Helical minibinder recognition of a methyltransferase domain

The starting design is an 88-residue minibinder that lays two helices against a methyltransferase type 11 domain-containing protein from jawed vertebrates. Every complex described here is a model, and every binding outcome a prediction drawn from it.

Target: MVTKIITQHLGHPKSTLMGWVTQSLMKQNNRFLEENAVRLCEIQADNTVLEVGFGPGLGLQEAVQYLTDPRGKLLGLDYSEYMHKVARERLRDHIGSEKVGFGPGLGLQEAVQYLTDPRGKLLGLDYSEYMHKVARERLRDHIASGKVRLFQGRVESIPLPACSVDKVYHCNCHLYWPDMRAGNAELLRVMRPGALMVSTLNLDYLRWGLSWGFLQGANVEPKPYLEALRAAGFTDVRLEEKYDKGRKFEAIFATAEK

Starting binder: SEDERIEDMLEFFEKQVDIFSEELKEILEKRENGDDTADVDLDLLEIQIAVAKQAFKVIVQAVKKIGTESQERVQEILDRMEDLLKAR

Predicted structure:
Amino acid sequence: MVTKIITQHLGHPKSTLMGWVTQSLMKQNNRFLEENAVRLCEIQADNTVLEVGFGPGLGLQEAVQYLTDPRGKLLGLDYSEYMHKVARERLRDHIGSEKVGFGPGLGLQEAVQYLTDPRGKLLGLDYSEYMHKVARERLRDHIASGKVRLFQGRVESIPLPACSVDKVYHCNCHLYWPDMRAGNAELLRVMRPGALMVSTLNLDYLRWGLSWGFLQGANVEPKPYLEALRAAGFTDVRLEEKYDKGRKFEAIFATAEK
Amino acid sequence: SEDERIEDMLEFFEKQVDIFSEELKEILEKRENGDDTADVDLDLLEIQIAVAKQAFKVIVQAVKKIGTESQERVQEILDRMEDLLKAR
Repeated sequence: MVTKIITQHLGHPKSTLMGWVTQSLMKQNNRFLEENAVRLCEIQADNTVLEVGFGPGLGLQEAVQYLTDPRGKLLGLDYSEYMHKVARERLRDHIGSEKVGFGPGLGLQEAVQYLTDPRGKLLGLDYSEYMHKVARERLRDHIASGKVRLFQGRVESIPLPACSVDKVYHCNCHLYWPDMRAGNAELLRVMRPGALMVSTLNLDYLRWGLSWGFLQGANVEPKPYLEALRAAGFTDVRLEEKYDKGRKFEAIFATAEK
Repeated sequence: SEDERIEDMLEFFEKQVDIFSEELKEILEKRENGDDTADVDLDLLEIQIAVAKQAFKVIVQAVKKIGTESQERVQEILDRMEDLLKAR
């Protein structure tokens, strides 16, 4: 009975607090995936490069080192402000239902309240804002010089002109996009003809998360994302198994042809 | 089986603690070399360890049939996470 309730709560990754916990667990290997995404982009010194879901800026810090020409620009997009606002609104609603107990989704949020340090609950609500503060501090000099520019926003509405970006990379952020098709359409719009997109992921890690219910409702398999990229108009869409320092990962490539 | 799921979970978190240990070592080397981003990296690592610790506790509570040997591994994982949080 208690095990069933807890298992149901662990299986609801769309809940505000469990979504944040799930995202944090999946990001533990982000340095490795970020470095490989940047390397696989084959960034040229004068490129305009976009990272989607820049988090604490580990990928941005790696990518900016390739942009040695004054014309080179690095752009980062992350949507944490919107998710933080939604999380506050949902938490406010659930606080009003204190006597509901351990129901699906709602009961887990209350159980996390009782089972976690109050600092941990606060960190759950402010995690994305803190990550962006970390990124801005990490890249402070490059932001001041105009080399790096960071945007808060959703991938479904990128505040950039059409055909303005030479390279795009992200680390498996598409699982978290509310509208994958709109996100892919916006990425294709901002990419120049012939621009490359690289997405890195750890499929074994994602499958582990799904098996424990952290990603319930998500499809972690790459095939639907590959099909969505092709449907959006990307070409040369492929998944490749890669190794770096003996660690396996996957890379998805897509080209903005024509 | 349930025993295979418990083993898979323990192996996962043992590996994650090893990764945290290596990252801490690298960050402390950066600080020793005067890299001013090391403090920001320490703050990030502390949050990541705290989150992993909470997730581990939730999973352990969901799995009620943990034998004595596996309980020792659970305690070791928790102790290692606490030690890493204190090492700053």

On the binder's first helix, Arg5, Asp8, Met9, Phe12 and Phe13 gather around the target's Tyr205, Trp208 and Trp212. The second helix runs from target Arg138, which forms a salt bridge with binder Asp41, past target Tyr130 and Leu25, and back to Trp212. Each round edits the incumbent, the best binder so far, and is judged against it.

Round 1. Val58Thr alters a residue resting on target Leu10, and Gln61Arg one without a lasting target contact. The pair is computed to be neutral, so the incumbent stays. Thr58 only grazes target Ile6 and Arg61 finds no partner, suggesting that the Leu10 contact contributes little.

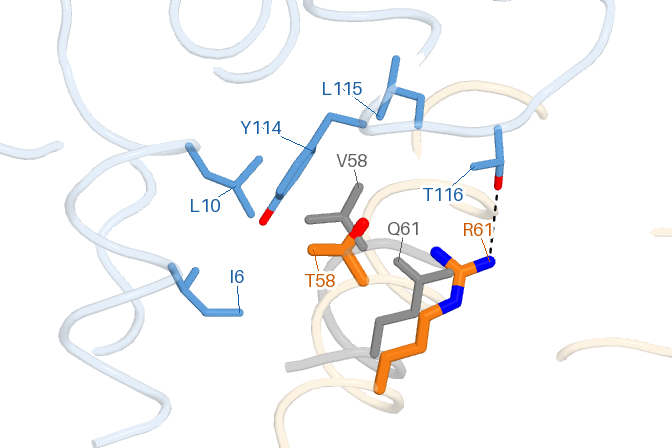
Val58Thr and Gln61Arg near target Ile6, Leu10 and Tyr114, with old side chains gray, new ones orange and target residues blue. These views use one predicted model apiece and draw its polar contacts as dashes; the text counts only contacts that most of the models share.

Round 2. Ile47Thr replaces a side chain lying against target Tyr127 and Tyr130, while Val51Ile enlarges one touching target Trp20 and Ser24. No appreciable change is computed, and neither edit is kept. Thr47 retains Tyr130, while Ile51 meets Leu25 and Tyr127, perhaps making up for its neighbor's loss.

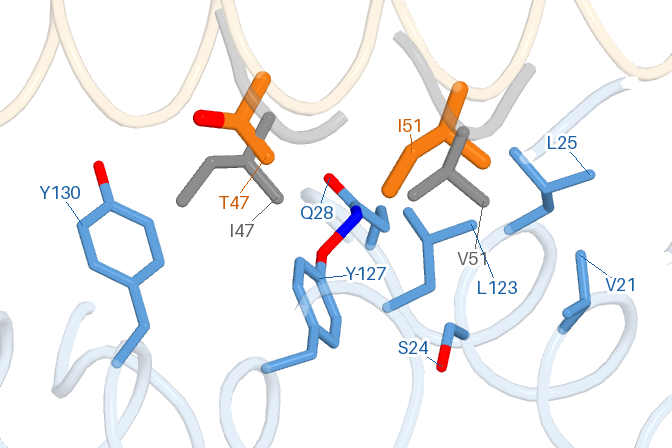
Ile47Thr and Val51Ile beside target Ser24, Leu25, Tyr127 and Tyr130.

Round 3. Arg5Val removes an arginine that hydrogen-bonds to the backbone of target Ser211 and leans on Trp212; Gln61Leu changes a residue with no regular partner. The result is computed to be strongly unfavorable and is discarded. The binder can no longer be placed reliably, so any explanation is tentative, but valine lacks arginine's reach and charge.

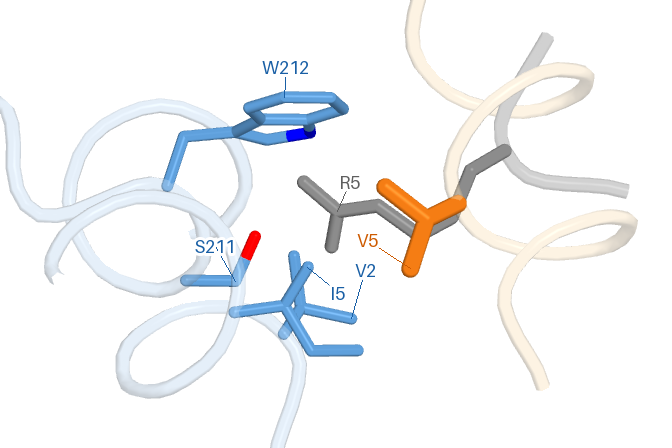
Arg5Val near target Ser211 and Trp212.

Round 4. Arg5Asp reverses the charge beside target Ser211 and Trp212, and Glu46Ile replaces a residue that makes no consistent contact. These edits are computed to be unfavorable, leaving the incumbent in place. Again the placement is uncertain. Both unsettled models lack Arg5, which points to that position without excluding the accompanying edits.

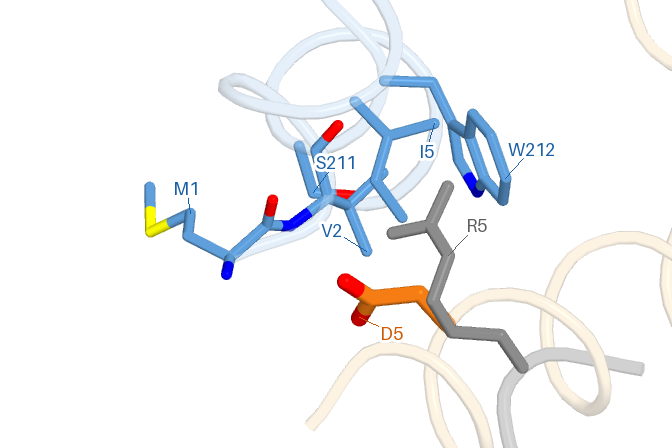
Arg5Asp with target Ser211 and Trp212.

Round 5. Asp36Glu lengthens a loop residue that brushes target Arg140, and Asp43Asn neutralizes one that lies against and hydrogen-bonds to target Tyr130. The computed effect is negligible, and the incumbent stands. Glu36 has no stable partner and Asn43 scarcely reaches Tyr130, so that hydrogen bond appears dispensable.

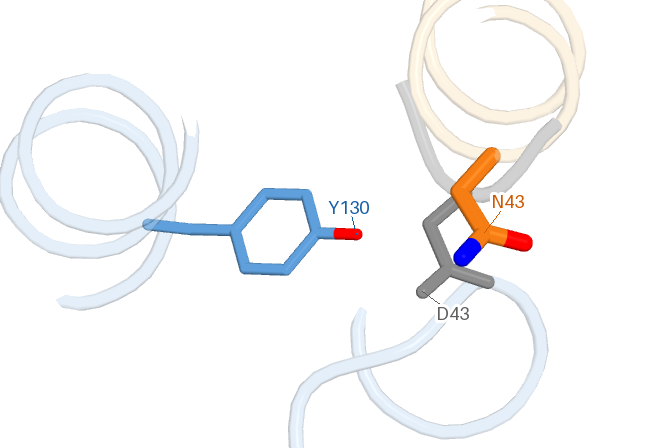
Asp43Asn beside target Tyr130.

Round 6. Arg5Lys changes the residue at target Ser211 and Trp212, while Ile59Ala trims one touching target Trp212 and Phe214. This combination is computed to be neutral and is not adopted. Both new residues meet Trp212, but the Ser211 bond and the Phe214 contact disappear. A long, positive side chain at position 5 may matter more than its hydrogen bond.

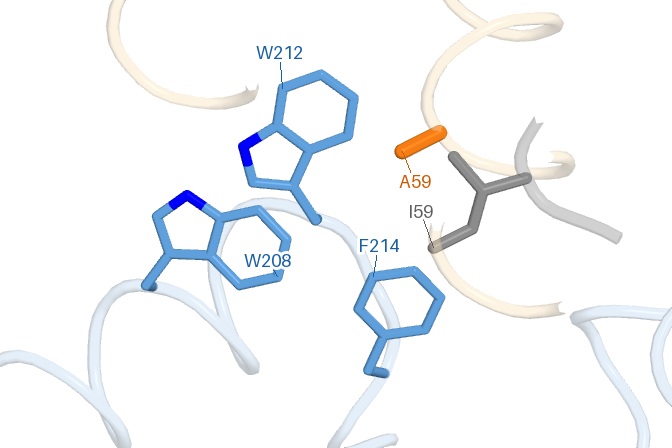
Ile59Ala among target Trp208, Trp212 and Phe214.

Round 7. Thr37Met replaces a residue just grazing the target's Gln61, and Val63Phe enlarges a loop residue on target Trp212. Together they are computed to be strongly favorable and form the new incumbent. Met37 lies along target Glu137 and Arg138, and Phe63 spans target Val2 and Trp212. The binder moves: its Gln16 hydrogen-bonds to target Gln28, Ile19 reaches target Arg247, and Leu44 exchanges target Pro56 for Tyr130, which binder Ile47 releases. Extra nonpolar burial at both ends of the second helix probably helps, though the edits' shares cannot be separated.

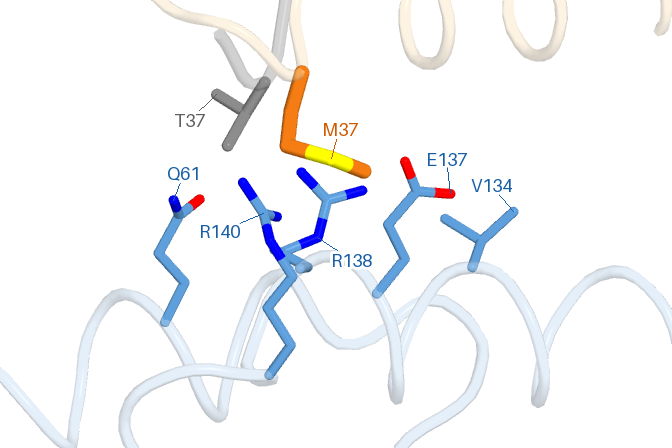
Thr37Met with target Gln61, Glu137 and Arg138.

Round 8. Arg5Phe puts a ring at the position facing target Ser211 and Trp212, and Ile19Tyr puts another against target Arg247. A strongly unfavorable outcome is computed, and both are dropped. In a displaced binder, Phe5 touches target Val2 and Trp212, while Tyr19 contacts target Gln28, Asn29 and Arg247 and hydrogen-bonds to the Gln28 backbone. The new contacts do not explain the decline, although losing the charge at position 5 fits earlier rounds.

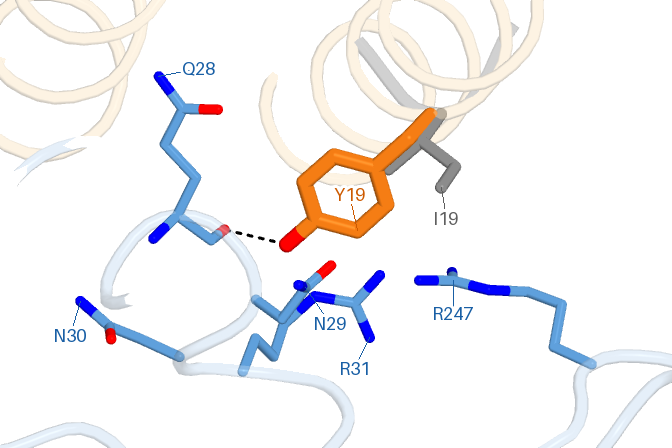
Ile19Tyr near target Gln28, Asn29 and Arg247.

Round 9. Phe12Tyr adds a hydroxyl to the ring against target Tyr205 and Trp208; Ala62Leu enlarges a residue skimming target Val2 and Ile5. The pair is computed to be unfavorable and is set aside. Tyr12 keeps both aromatic partners, and Leu62 presses against target Val2, Ile5 and Ile6. No contact loss accounts for this; a poorly accommodated hydroxyl or crowding by leucine might.

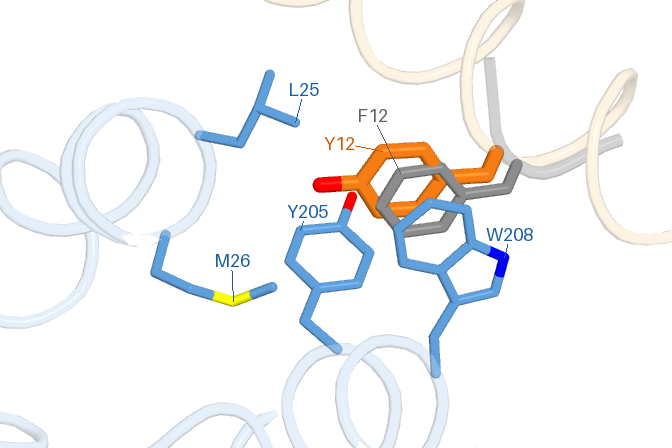
Phe12Tyr beside target Tyr205 and Trp208.

Round 10. Leu24Lys changes a residue with no persistent target contact, and Ala52His one in slight contact with target Leu25. The change is computed to be favorable, and both edits enter the incumbent. His52 hydrogen-bonds to target Tyr205, while Lys24 remains unpartnered. Binder Asp41 gains a salt bridge to target Arg31, Leu44 regains target Pro56, and Val51 leaves target Val21. The new polar pairings plausibly explain the gain, but an indirect contribution from Lys24 remains possible.

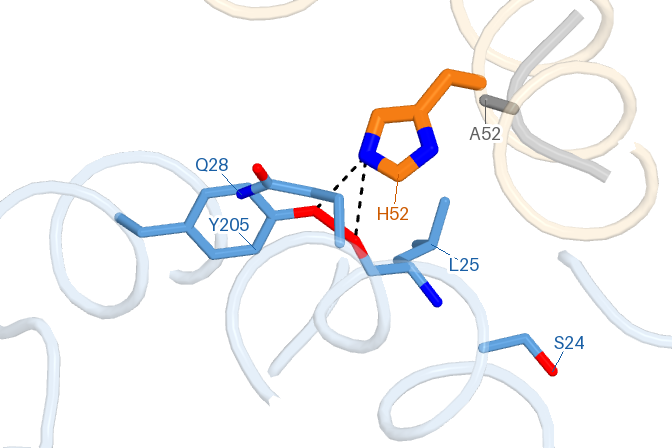
Ala52His with target Leu25 and Tyr205.

Round 11. Phe12Tyr again alters the ring at target Tyr205 and Trp208, now with Leu44Gln, at a residue nestled among target Pro56, Tyr130 and Met131. The incumbent stays, as this version is computed to be strongly unfavorable. Tyr12 adds a hydrogen bond to Tyr205, but Gln44 retains only Met131. The binder slides, losing the Arg31 salt bridge and its contacts from Gln16 to Tyr205 and Val51 to target Leu25. A polar amide probably suits leucine's nonpolar niche poorly, though Tyr12 may share responsibility.

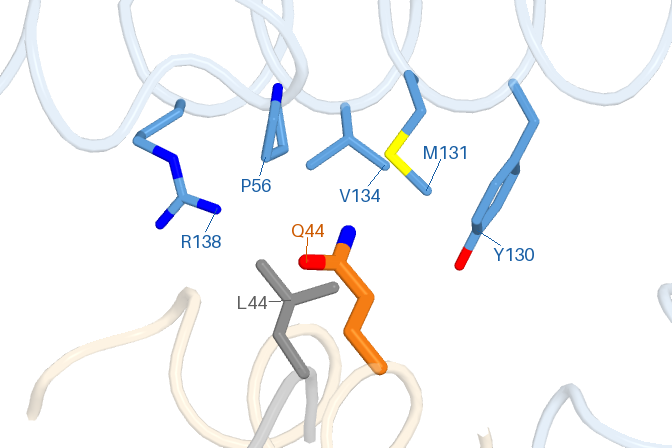
Leu44Gln among target Pro56, Tyr130 and Met131.

Round 12. Gln48Asn shortens a residue lightly touching target Ser24, Leu25 and Gln28, while Ala62Ser alters one now without a regular contact. Predicted binding is essentially unchanged, and the edits are not retained. The binder repositions, with Asn48 against target Asn29 and Ser62 unengaged, suggesting that both sites tolerate small polar residues.

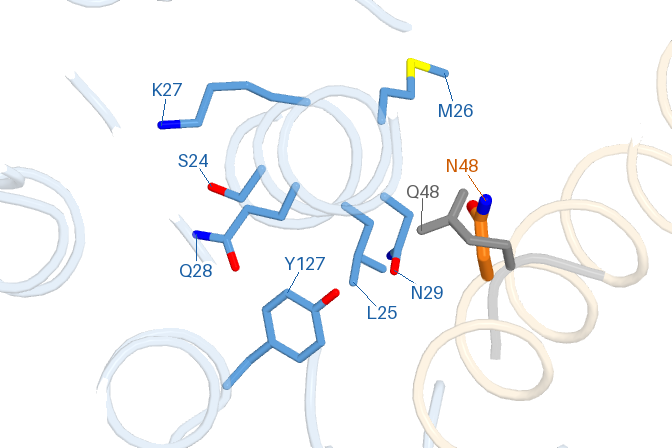
Gln48Asn near target Ser24, Leu25, Gln28 and Asn29.

Round 13. Val40Ala shrinks the side chain on target Val134, and Lys53Ile replaces one lacking a consistent partner. Their effect is computed to be neutral; the incumbent continues. Ala40 still meets Val134, and Ile53 stays unengaged. Binder Asp43 touches and hydrogen-bonds to target Tyr130 and Ile47 reaches target Leu122, but Leu44 loses target Met131, so gains and losses may cancel.

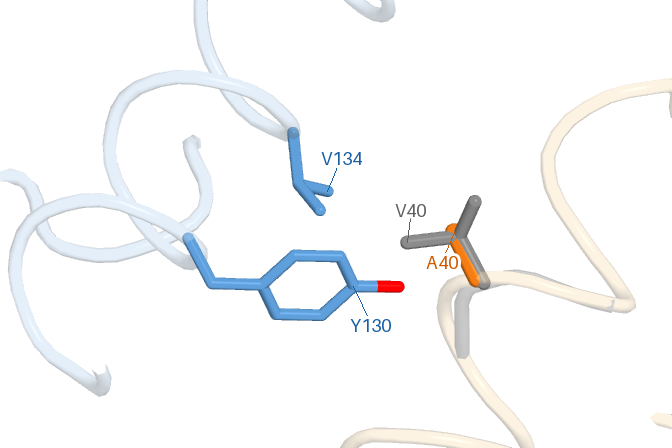
Val40Ala by target Tyr130 and Val134, with the old binder superimposed on the new pose.

Round 14. Phe12Val removes the ring against target Tyr205 and Trp208, and Ala55Glu introduces a charge against target Phe214. Computed to be unfavorable, the pair is rejected. Val12 reaches only Trp208, while Glu55 remains at Phe214. As the binder moves, its Asp8 loses the bond to target Trp212, Gln16 leaves Tyr205, and the Arg31 salt bridge breaks. Reduced aromatic contact and a carboxylate beside a nonpolar ring are both plausible costs.

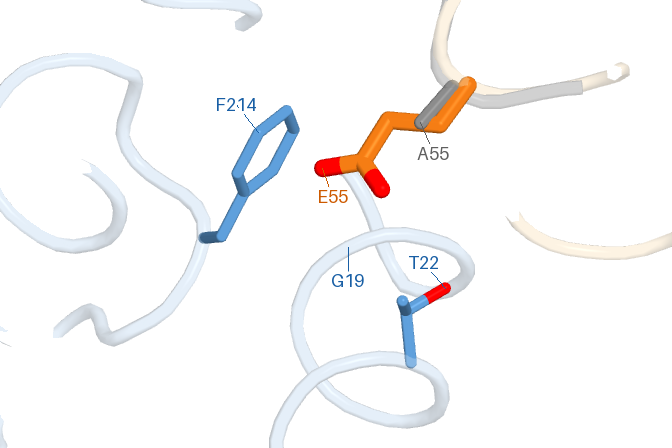
Ala55Glu near target Thr22 and Phe214, with the old binder superimposed on the new pose.

Round 15. Gln48Asn again shortens the residue skirting target Ser24, Leu25 and Gln28, alongside Val58Leu at a position currently without a stable contact. The computation shows little difference, so neither is carried forward. With the binder reseated, Asn48 grazes Gln28, Leu58 meets target Met18, and binder Ala62 meets target Val2. These contacts seem to add little.

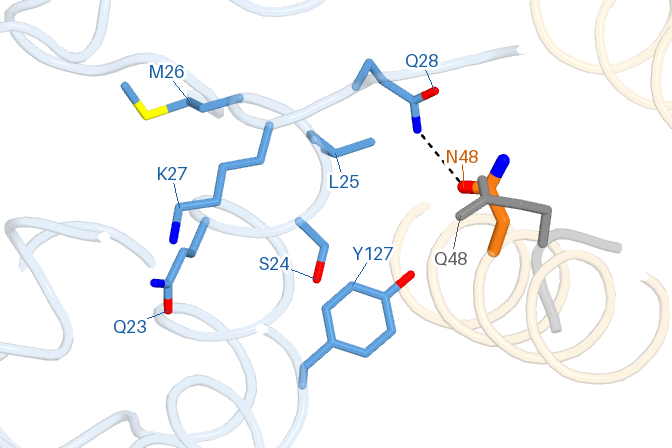
Gln48Asn beside target Ser24, Leu25 and Gln28.

Round 16. Met9Phe alters a residue on target Trp212, and Met37Asp one stretched along target Glu137 and Arg138. This is computed to be strongly unfavorable, and the incumbent is kept. Phe9 touches target Trp208 and Trp212; Asp37 hydrogen-bonds to target Gln61 and keeps Arg138 but loses Glu137. The binder changes position: its Gln48 gains a hydrogen bond to target Tyr127, while Asp36, Val51 and Ala55 lose target Arg140, Leu25 and Phe214, respectively. Losing methionine's nonpolar reach, or wedging in a rigid ring, could be responsible.

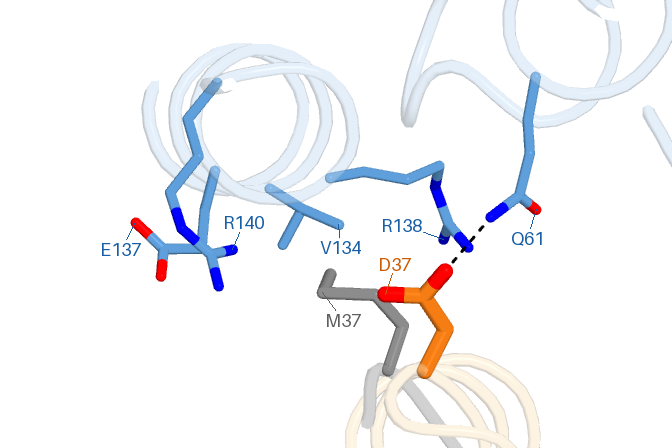
Met37Asp among target Gln61, Glu137, Arg138 and Arg140.

The best design is the incumbent from round 10, carrying Leu24Lys, Thr37Met, Ala52His and Val63Phe. Its interface is confidently modeled and is computed to be much more favorable than the starting one.

Final binder: SEDERIEDMLEFFEKQVDIFSEEKKEILEKRENGDDMADVDLDLLEIQIAVHKQAFKVIVQAFKKIGTESQERVQEILDRMEDLLKAR

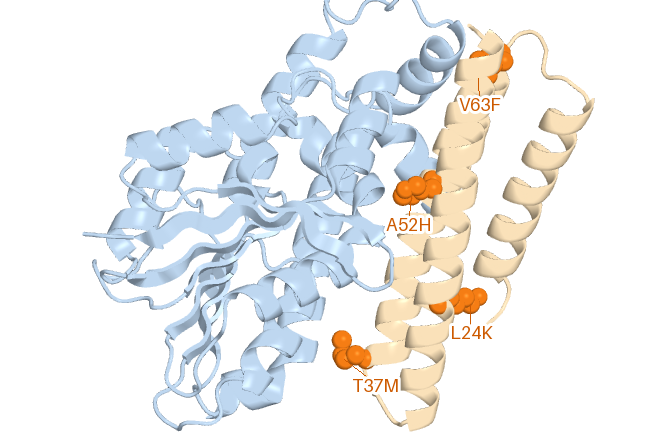
The whole final complex, with the target pale blue, the binder pale orange and side chains that differ from the start as orange spheres.

The predictions favor a binder that covers two regions of this target, although paired edits leave individual contributions uncertain. Around the target's Tyr205, Trp208, Trp212 and Phe214, they favor nonpolar cover from binder Met9, Phe12, Phe13, Ala55 and Phe63, hydrogen bonds from Asp8 and His52, and a long, positive side chain at position 5. Around the target's Tyr130 to Arg140, they favor methionine at binder position 37 and leucine at 44. Acidic binder residues complete the fit: Asp41 pairs with target Arg31 and Arg138, Asp36 with Arg140, and Glu26 with Lys245.

Binder positions 40, 43, 47, 48, 58 and 59 appear more forgiving. The predictions counsel against short or uncharged residues at position 5, tyrosine or valine at 12, glutamine at 44, and acids at 37 or 55. They also suggest that an added contact is worth little when the binder gives up established ones as it moves.